# Mutating a minibinder against a phosphotyrosine protein phosphatase

The target is a phosphotyrosine protein phosphatase I domain-containing protein from Bacillales.

Target sequence: MNILFVCTGNTCRSPIAEALLKERHLNGVEVRSAGIYAMDGGNMSSNGQKVLENESIQFKHKSSALNEQIVDWADIILTMTASHKQAIIFAFPHAISKVYMYTEYVTPQAVHDVSDPYGGDLRTYEATYRELNVLTDELVKKLQGD

Starting binder: MEFRLVKQIDLEEKTLKAYVGPKAYEIRVIRNGKERRFSYPFYNIKFLERGMTSNEVVGQLFKTEDMEEIKYYKEKVKELIEEIKKQ

Predicted starting complex, target first:
Amino acid sequence: MNILFVCTGNTCRSPIAEALLKERHLNGVEVRSAGIYAMDGGNMSSNGQKVLENESIQFKHKSSALNEQIVDWADIILTMTASHKQAIIFAFPHAISKVYMYTEYVTPQAVHDVSDPYGGDLRTYEATYRELNVLTDELVKKLQGD
Amino acid sequence: MEFRLVKQIDLEEKTLKAYVGPKAYEIRVIRNGKERRFSYPFYNIKFLERGMTSNEVVGQLFKTEDMEEIKYYKEKVKELIEEIKKQ
Repeated sequence: MNILFVCTGNTCRSPIAEALLKERHLNGVEVRSAGIYAMDGGNMSSNGQKVLENESIQFKHKSSALNEQIVDWADIILTMTASHKQAIIFAFPHAISKVYMYTEYVTPQAVHDVSDPYGGDLRTYEATYRELNVLTDELVKKLQGD
Repeated sequence: MEFRLVKQIDLEEKTLKAYVGPKAYEIRVIRNGKERRFSYPFYNIKFLERGMTSNEVVGQLFKTEDMEEIKYYKEKVKELIEEIKKQ
């Protein structure tokens, strides 16, 4: 199963989500991330990298712009916001049946955007990390509990 | 049919350029003869505006995490976007 996380620039939220799911080492699950407005080859934000390092998660990341190839590779696309979902459906209308907000997919009783930590301090990134970690736990339950 | 320059802003150490192409919008930042390019190939001005006014995109484009610099550059990017919208 191929899971794609999407955010704005692929330097903050989606790389953290990718790292958290990869760290679970699920058999038969491939994980990637991309950004709707990303430039290829960029580094993860400094506070995002520091949060992962503080949690002892080793993760090497280069940003990727969302494109047709990675959209077609994905079995499920999980976006950080409703705005991301809308933009993907506009750009890739054939993907409409496999694009969800992350919270829409795993906690449909409480759908909301994952807030953008960019420009915040380390504590802002830590809060985003904790939110994404909870969503990762819910995603693992959904993938394993069918 | 290639990119058409629609706006240039000259700053002390950088030049900012906005382009409209047949299937994409593009913003370029030139400093010391080196150029970085953001190309938005989905050709929707409202989505472009939403993305280009985010802290993450501006920070990535200008290689900065300094929020005072990002605030300044967002104002310049808004000027570029307003000119693109007139096209």

All structures and binding outcomes here come from a predictive model rather than from measurement.

## R31K, F47Q and V57I

Binder F47, in helix 1, rests against target A87 and F90, and its backbone hydrogen-bonds to target Y37. Binder V57, in helix 2, also meets that tyrosine, while R31 has no lasting partner. How does R31K/F47Q/V57I fare?

Prediction: It scores below the starting design, which remains the incumbent, the best so far. Q47 adds a hydrogen bond to target Y37 and I57 reaches target T8, but contacts with target F90, A91 and F92 are lost. The nonpolar losses may outweigh the gains.

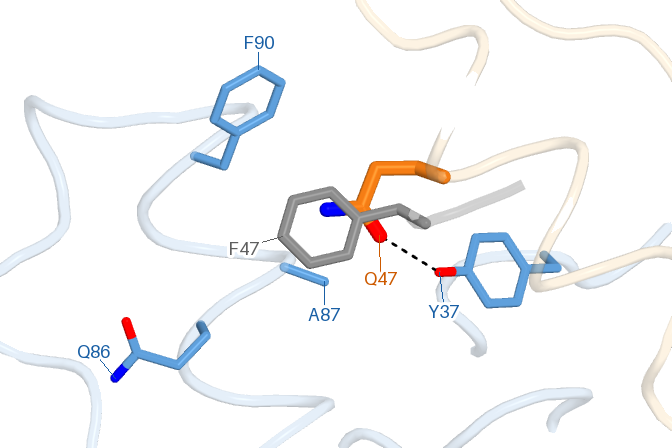
F47Q is shown with the old side chain gray, the new one orange and target Y37, Q86, A87 and F90 blue. Here and below, any dashes link polar atoms that lie close in one sampled model; the discussion ignores those that don't recur across predictions.

## F47L, G51A and N55F

A turn beyond binder F47, G51 grazes target Y37, and N55 in helix 2 lies against target Y118. What follows from F47L, G51A and N55F?

Prediction: The predicted effect is negative. A51 settles against target Y37 and F55 keeps target Y118, but L47 only skims target Y37 and F90. Leucine probably fills this space less well than phenylalanine.

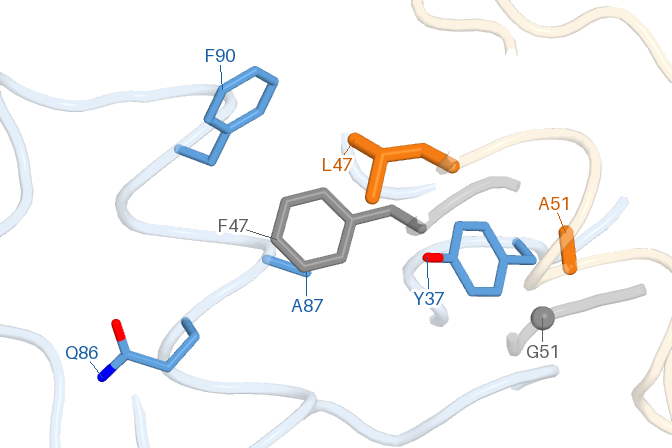
F47L and G51A appear beside target Y37, Q86, A87 and F90.

## S54N, Q60S and M67I

Binder S54, in a loop, brushes target T8. Q60 in helix 2 contacts target M39 and hydrogen-bonds to target S63, and M67 in helix 3 meets target G119. What do S54N, Q60S and M67I do?

Prediction: Together they are predicted to diminish binding. N54 and S60 make only glancing contacts, and I67 makes none that persist. Serine and isoleucine may lack the reach of the residues they replace.

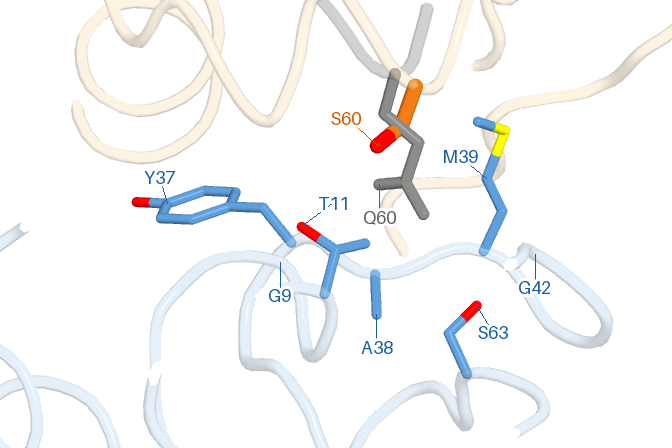
Q60S is drawn among target residues including T11, M39 and S63.

## K17R, F38L and N55S

Binder F38, on strand 4, lies across target Y37 and M39, N55 meets target Y118, and K17 has no regular partner. Where does K17R/F38L/N55S land?

Prediction: It scores above the starting design and becomes the incumbent. L38 keeps target M39 and S55 keeps target Y118. Target Y37 now meets binder F47, in place of their hydrogen bond, and its backbone bonds to binder Y40. Binder R36 gains target M39, while F42 leaves target A91 and F92. The smaller leucine may let its neighbours resettle, although no mutation is tested alone.

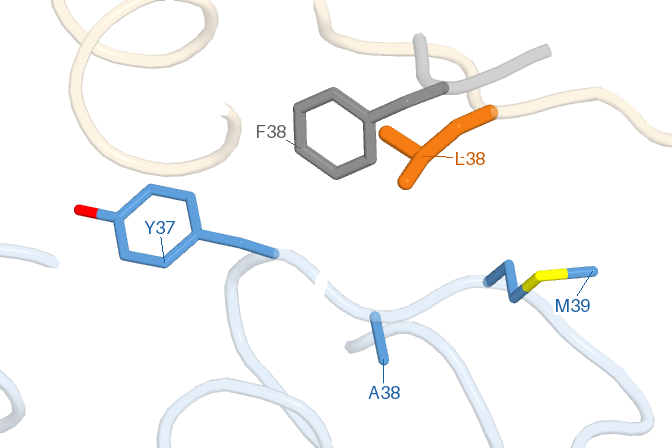
F38L is shown with target Y37, A38 and M39.

## Y40F, F47W and V57A

Binder loop residue Y40 hydrogen-bonds to target Y37, which V57 also touches, and F47 now contacts target I36, Y37, A87, F90 and A91. How do Y40F, F47W and V57A compare?

Prediction: The mutant is far inferior by the score. F40 loses the hydrogen bond, W47 retains only target A87 and F90, and A57 scarcely reaches target Y37. All three loosen the hold on that tyrosine, a plausible cause.

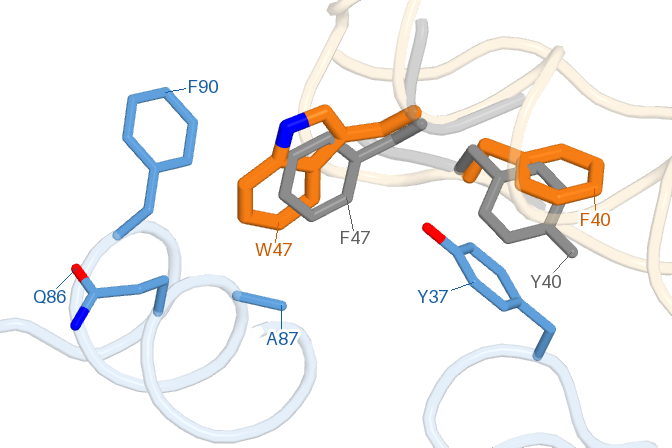
F47W and Y40F appear near target Y37, A87 and F90, with the old binder overlaid on the new pose.

## R37F

Binder R37, on strand 4, only brushes target M39. What happens with phenylalanine there?

Prediction: R37F scores below the incumbent. F37 touches target M39 just as lightly, and binder M67 gains contact with target G119. These contacts do not explain the drop.

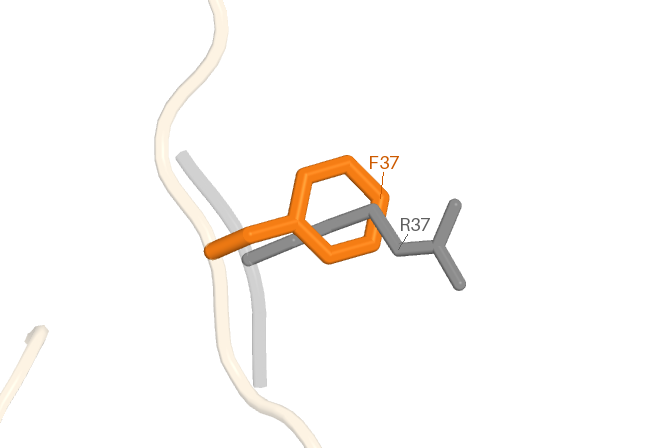
R37F is shown with no target residue near enough to draw.

## N44F, T64I and E65T

In the binder's loops, N44 leans on target F90, T64 grazes target Y118, and E65 hydrogen-bonds to the backbone and side chain of target S46. What comes of N44F, T64I and E65T?

Prediction: The predicted effect is strongly negative. The binder cannot be placed reliably, so its new contacts are unknown. Threonine may be too short to replace the glutamate's bonds, but any of the mutations could be responsible.

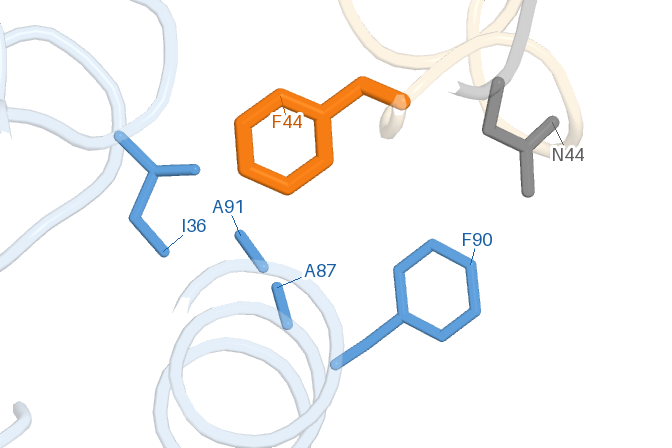
N44F is overlaid on the earlier pose beside target I36, A87, F90 and A91.

## E13D

Binder E13 sits in a loop without a lasting target contact. How does the shorter aspartate fare?

Prediction: E13D is inferior by the score. D13 also has no partner, yet binder Y40 loses its bond to target Y37 while F42 regains target A91 and F92. No direct contact accounts for this.

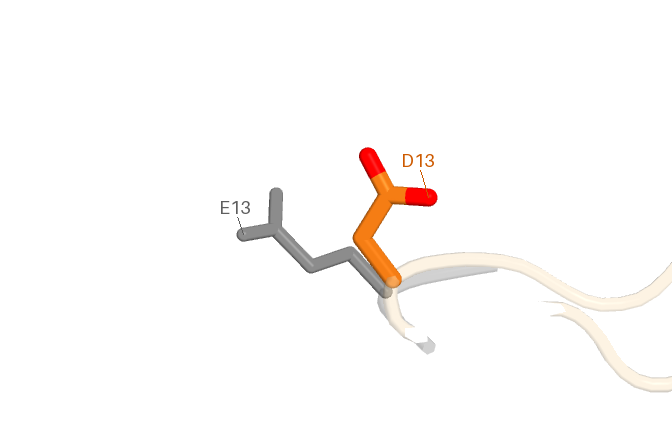
E13D appears with no target residue within drawing range.

## F47G

The ring of binder F47 occupies the patch formed by target I36, Y37, A87, F90 and A91. What if it becomes glycine?

Prediction: F47G is predicted to diminish binding. G47 offers only a backbone hydrogen bond to target Y37, and binder Y40 loses its own bond there. This single mutation suggests that covering the largely nonpolar patch matters.

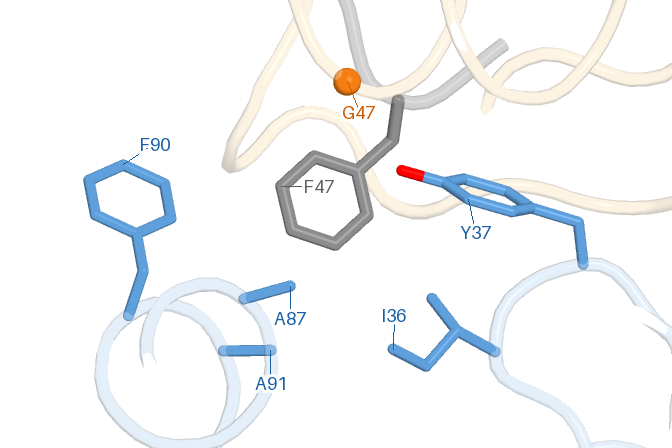
F47G is drawn with target I36, Y37, A87, F90 and A91.

## M1Q, R37K and F47A

Binder M1 has no stable partner, R37 skims target M39, and F47 covers the patch just described. How does M1Q/R37K/F47A perform?

Prediction: It scores below the incumbent. Q1 and K37 add no contacts, and A47 reaches only target Y37. A methyl group is probably too small to stand in for the ring.

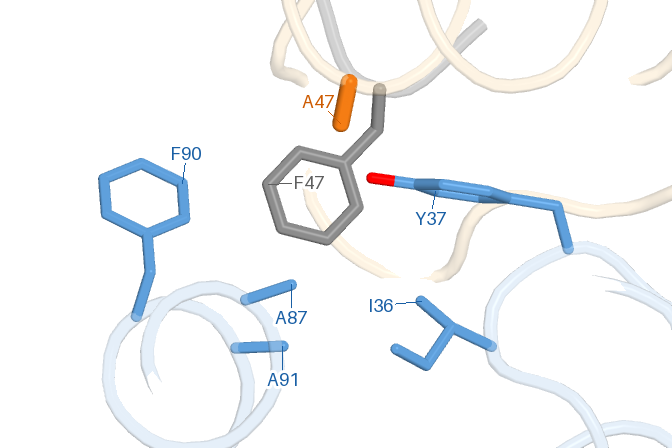
F47A faces target I36, Y37, A87, F90 and A91.

## R36P, E56L and E65A

Binder E56, in helix 2, hydrogen-bonds to the backbone of target G9, N10 and T11 and to the T11 side chain. R36 on strand 4 meets target M39, and E65 bonds to target S46. What is the effect of R36P, E56L and E65A?

Prediction: The mutant scores far below the incumbent, and no trustworthy arrangement of the complex emerges. Leucine and alanine side chains cannot hydrogen-bond, and proline can disrupt a strand, so each may contribute.

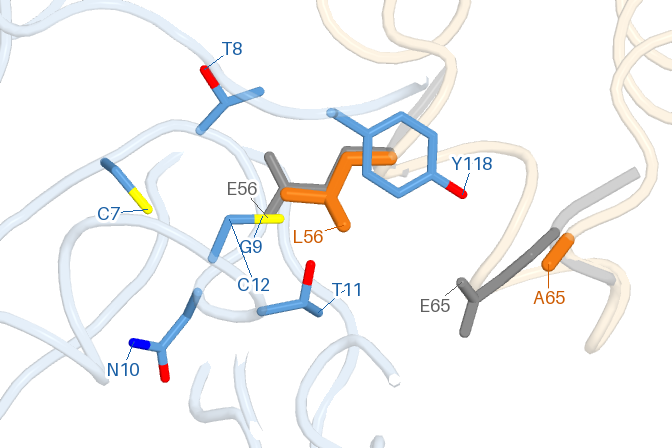
E56L and E65A are overlaid on the earlier pose, with target C7 through C12 and Y118.

## E56D

Besides its hydrogen bonds, binder E56 nestles against target G9, T11, C12 and Y118. What happens when E56D keeps the charge but removes a methylene?

Prediction: The predicted effect is negative. D56 still bonds to the side chain of target T11 and touches target Y118, but the backbone bonds disappear. Backbone NH groups suit an anion, and aspartate seems too short to reach them.

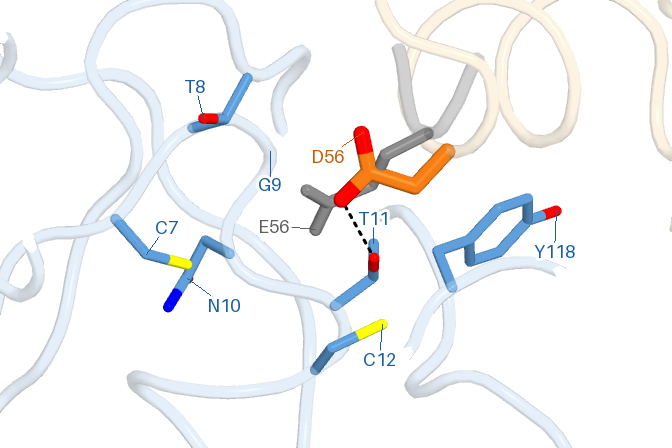
E56D is shown beside target C7 through C12 and Y118.

## F42G

In the incumbent, binder loop residue F42 has no persistent contact with the target. What does glycine do here?

Prediction: F42G is predicted to boost binding greatly, and this mutant becomes the incumbent. G42 merely grazes target A91, but binder Y40 gains target I36 and moves its hydrogen bond to the backbone of target A87. Binder L38 shifts from target M39 to Y37. Less bulk or greater backbone freedom probably lets the loop seat more closely.

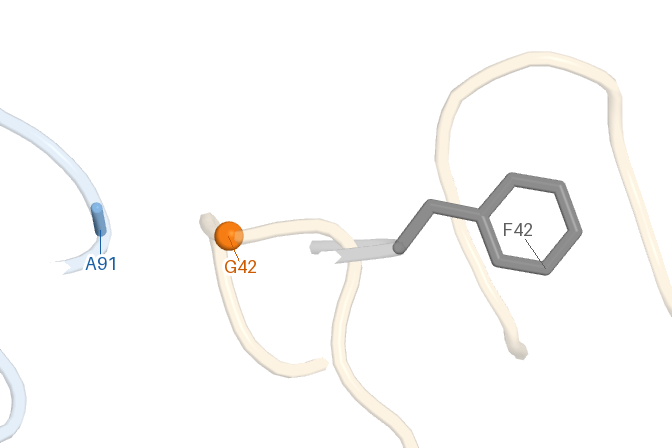
F42G appears near target A91, with the old binder overlaid on the new pose.

## G51F

Binder G51, in helix 1, lightly touches target Y37. How does phenylalanine compare?

Prediction: By the score, G51F is far inferior. F51 contacts target T8, I36, Y37, S83, H84 and A87, yet binder Y40 loses target F90 and F47 loses a backbone bond to target Y37. The ring may act as a wedge, making contacts at its neighbours' expense.

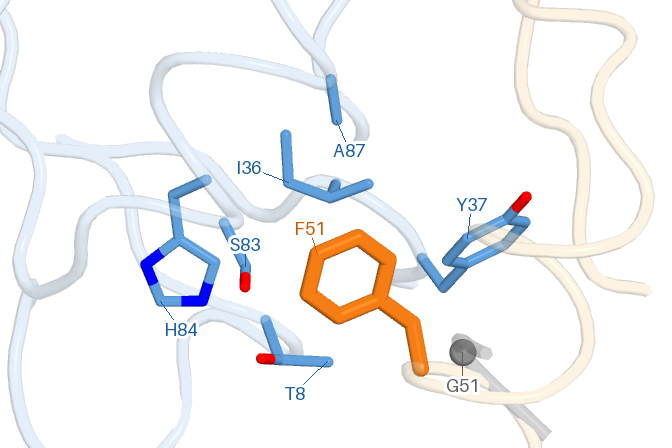
G51F is drawn among target T8, I36, Y37, S83, H84 and A87.

## L38W, R50S and L61V

Binder L38 rests on target Y37, R50 in helix 1 hydrogen-bonds to target S83 and Q86, and L61 in helix 2 meets target M39. Where do L38W, R50S and L61V lead?

Prediction: They are predicted to diminish binding sharply. W38 bonds to the backbone of target Y37 and joins V61 against target M39, but S50 disengages and binder Y40 loses target A87 and F90. Both the missing arginine bonds and the tryptophan's bulk are plausible causes.

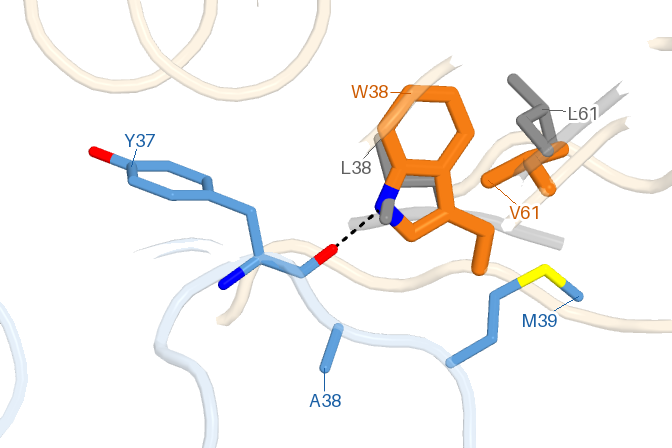
L38W and L61V are shown with target Y37, A38 and M39.

## P41I

Binder loop residue P41 sits against target I36, A91 and F92. What results from isoleucine, another nonpolar residue?

Prediction: P41I scores far below the incumbent. I41 holds no lasting contact, and binder Y40 again loses target A87 and F90. Proline's constrained backbone probably shapes the loop so that both residues fit.

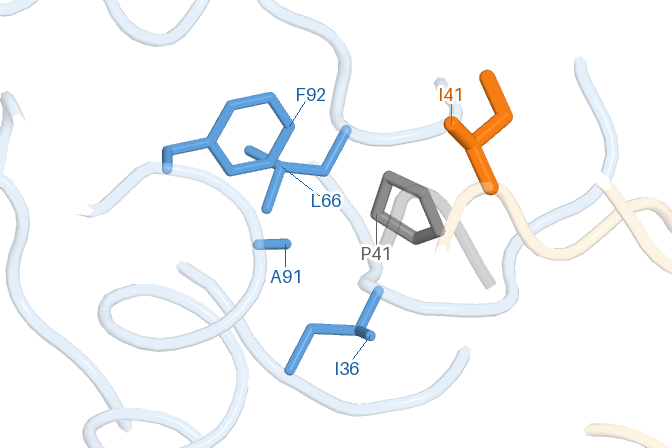
P41I appears with target I36, L66, A91 and F92.

## N44I

Binder N44, in the same loop, leans on target F90. How does isoleucine fare beside that ring?

Prediction: The predicted effect is large and negative. I44 meets target Y37 instead, and binder Y40 loses target I36 and its bond to target A87. Asparagine may support a loop shape that the branched isoleucine disfavors.

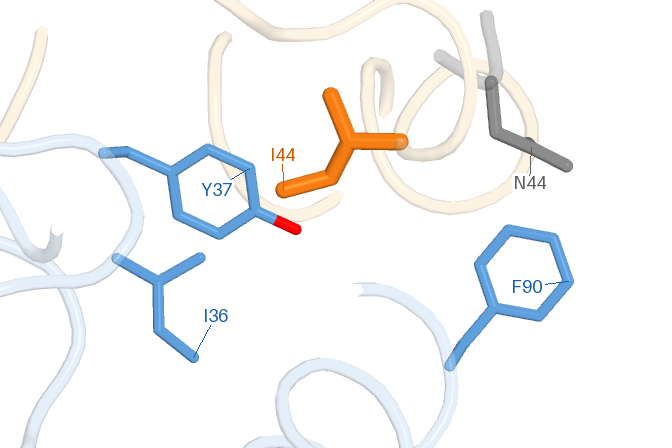
N44I is drawn near target I36, Y37 and F90.

## Y40F, G42F and Q60N

Binder Y40 contacts target I36, Y37, A87, F90 and A91, bonding to the A87 backbone. G42 skims target A91, and Q60 touches target T11 and bonds to the backbone of target N43. What do Y40F, G42F and Q60N produce?

Prediction: The mutant is much inferior by the score. F40 keeps only target Y37, F42 meets target A91 as binder P41 leaves it, and N60 bonds to target T11 instead. Reversing F42G probably explains part of the fall, and losing the hydroxyl may add to it.

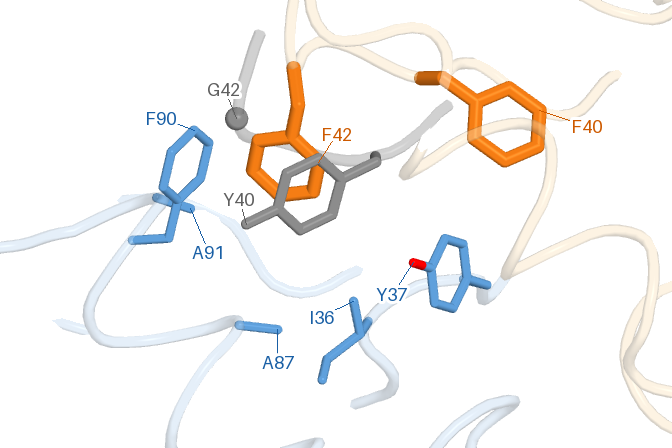
Y40F and G42F are shown with target I36, Y37, A87, F90 and A91.

## K17R, F38L, F42G and N55S together

The best design carries these four mutations and scores far above the start, with a confidently predicted interface.

Final binder: MEFRLVKQIDLEEKTLRAYVGPKAYEIRVIRNGKERRLSYPGYNIKFLERGMTSSEVVGQLFKTEDMEEIKYYKEKVKELIEEIKKQ

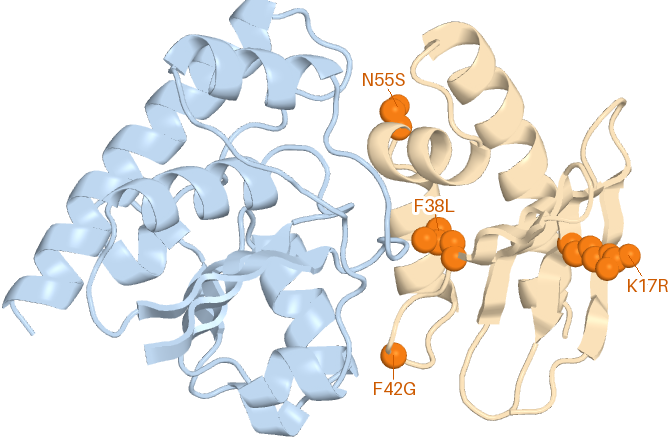
The whole final complex shows the target in pale blue, the binder in pale orange and the mutated side chains as orange spheres.

## What this target wants

The predictions favor glutamate at binder position 56, long enough to reach the backbone of target G9, N10 and T11. They also favor covering the target's nonpolar patch around I36, A87, F90 and A91 with binder Y40, P41 and F47. Tyrosine adds a hydrogen bond there, while G42 and N44 appear to help the loop fit.

Long polar side chains at binder positions 50, 60 and 65 supply hydrogen bonds to target S83 and Q86, N43, and S46 respectively. Binder L38 and V57 cover target Y37, and L61 covers target M39. These positions change only in combination, so their individual worth is less certain.

The predictions disfavor a shorter acid at binder position 56, stripping the ring from 47, isoleucine at 41 or 44, and phenylalanine at 42 or 51, where leaving room seems more valuable than adding bulk.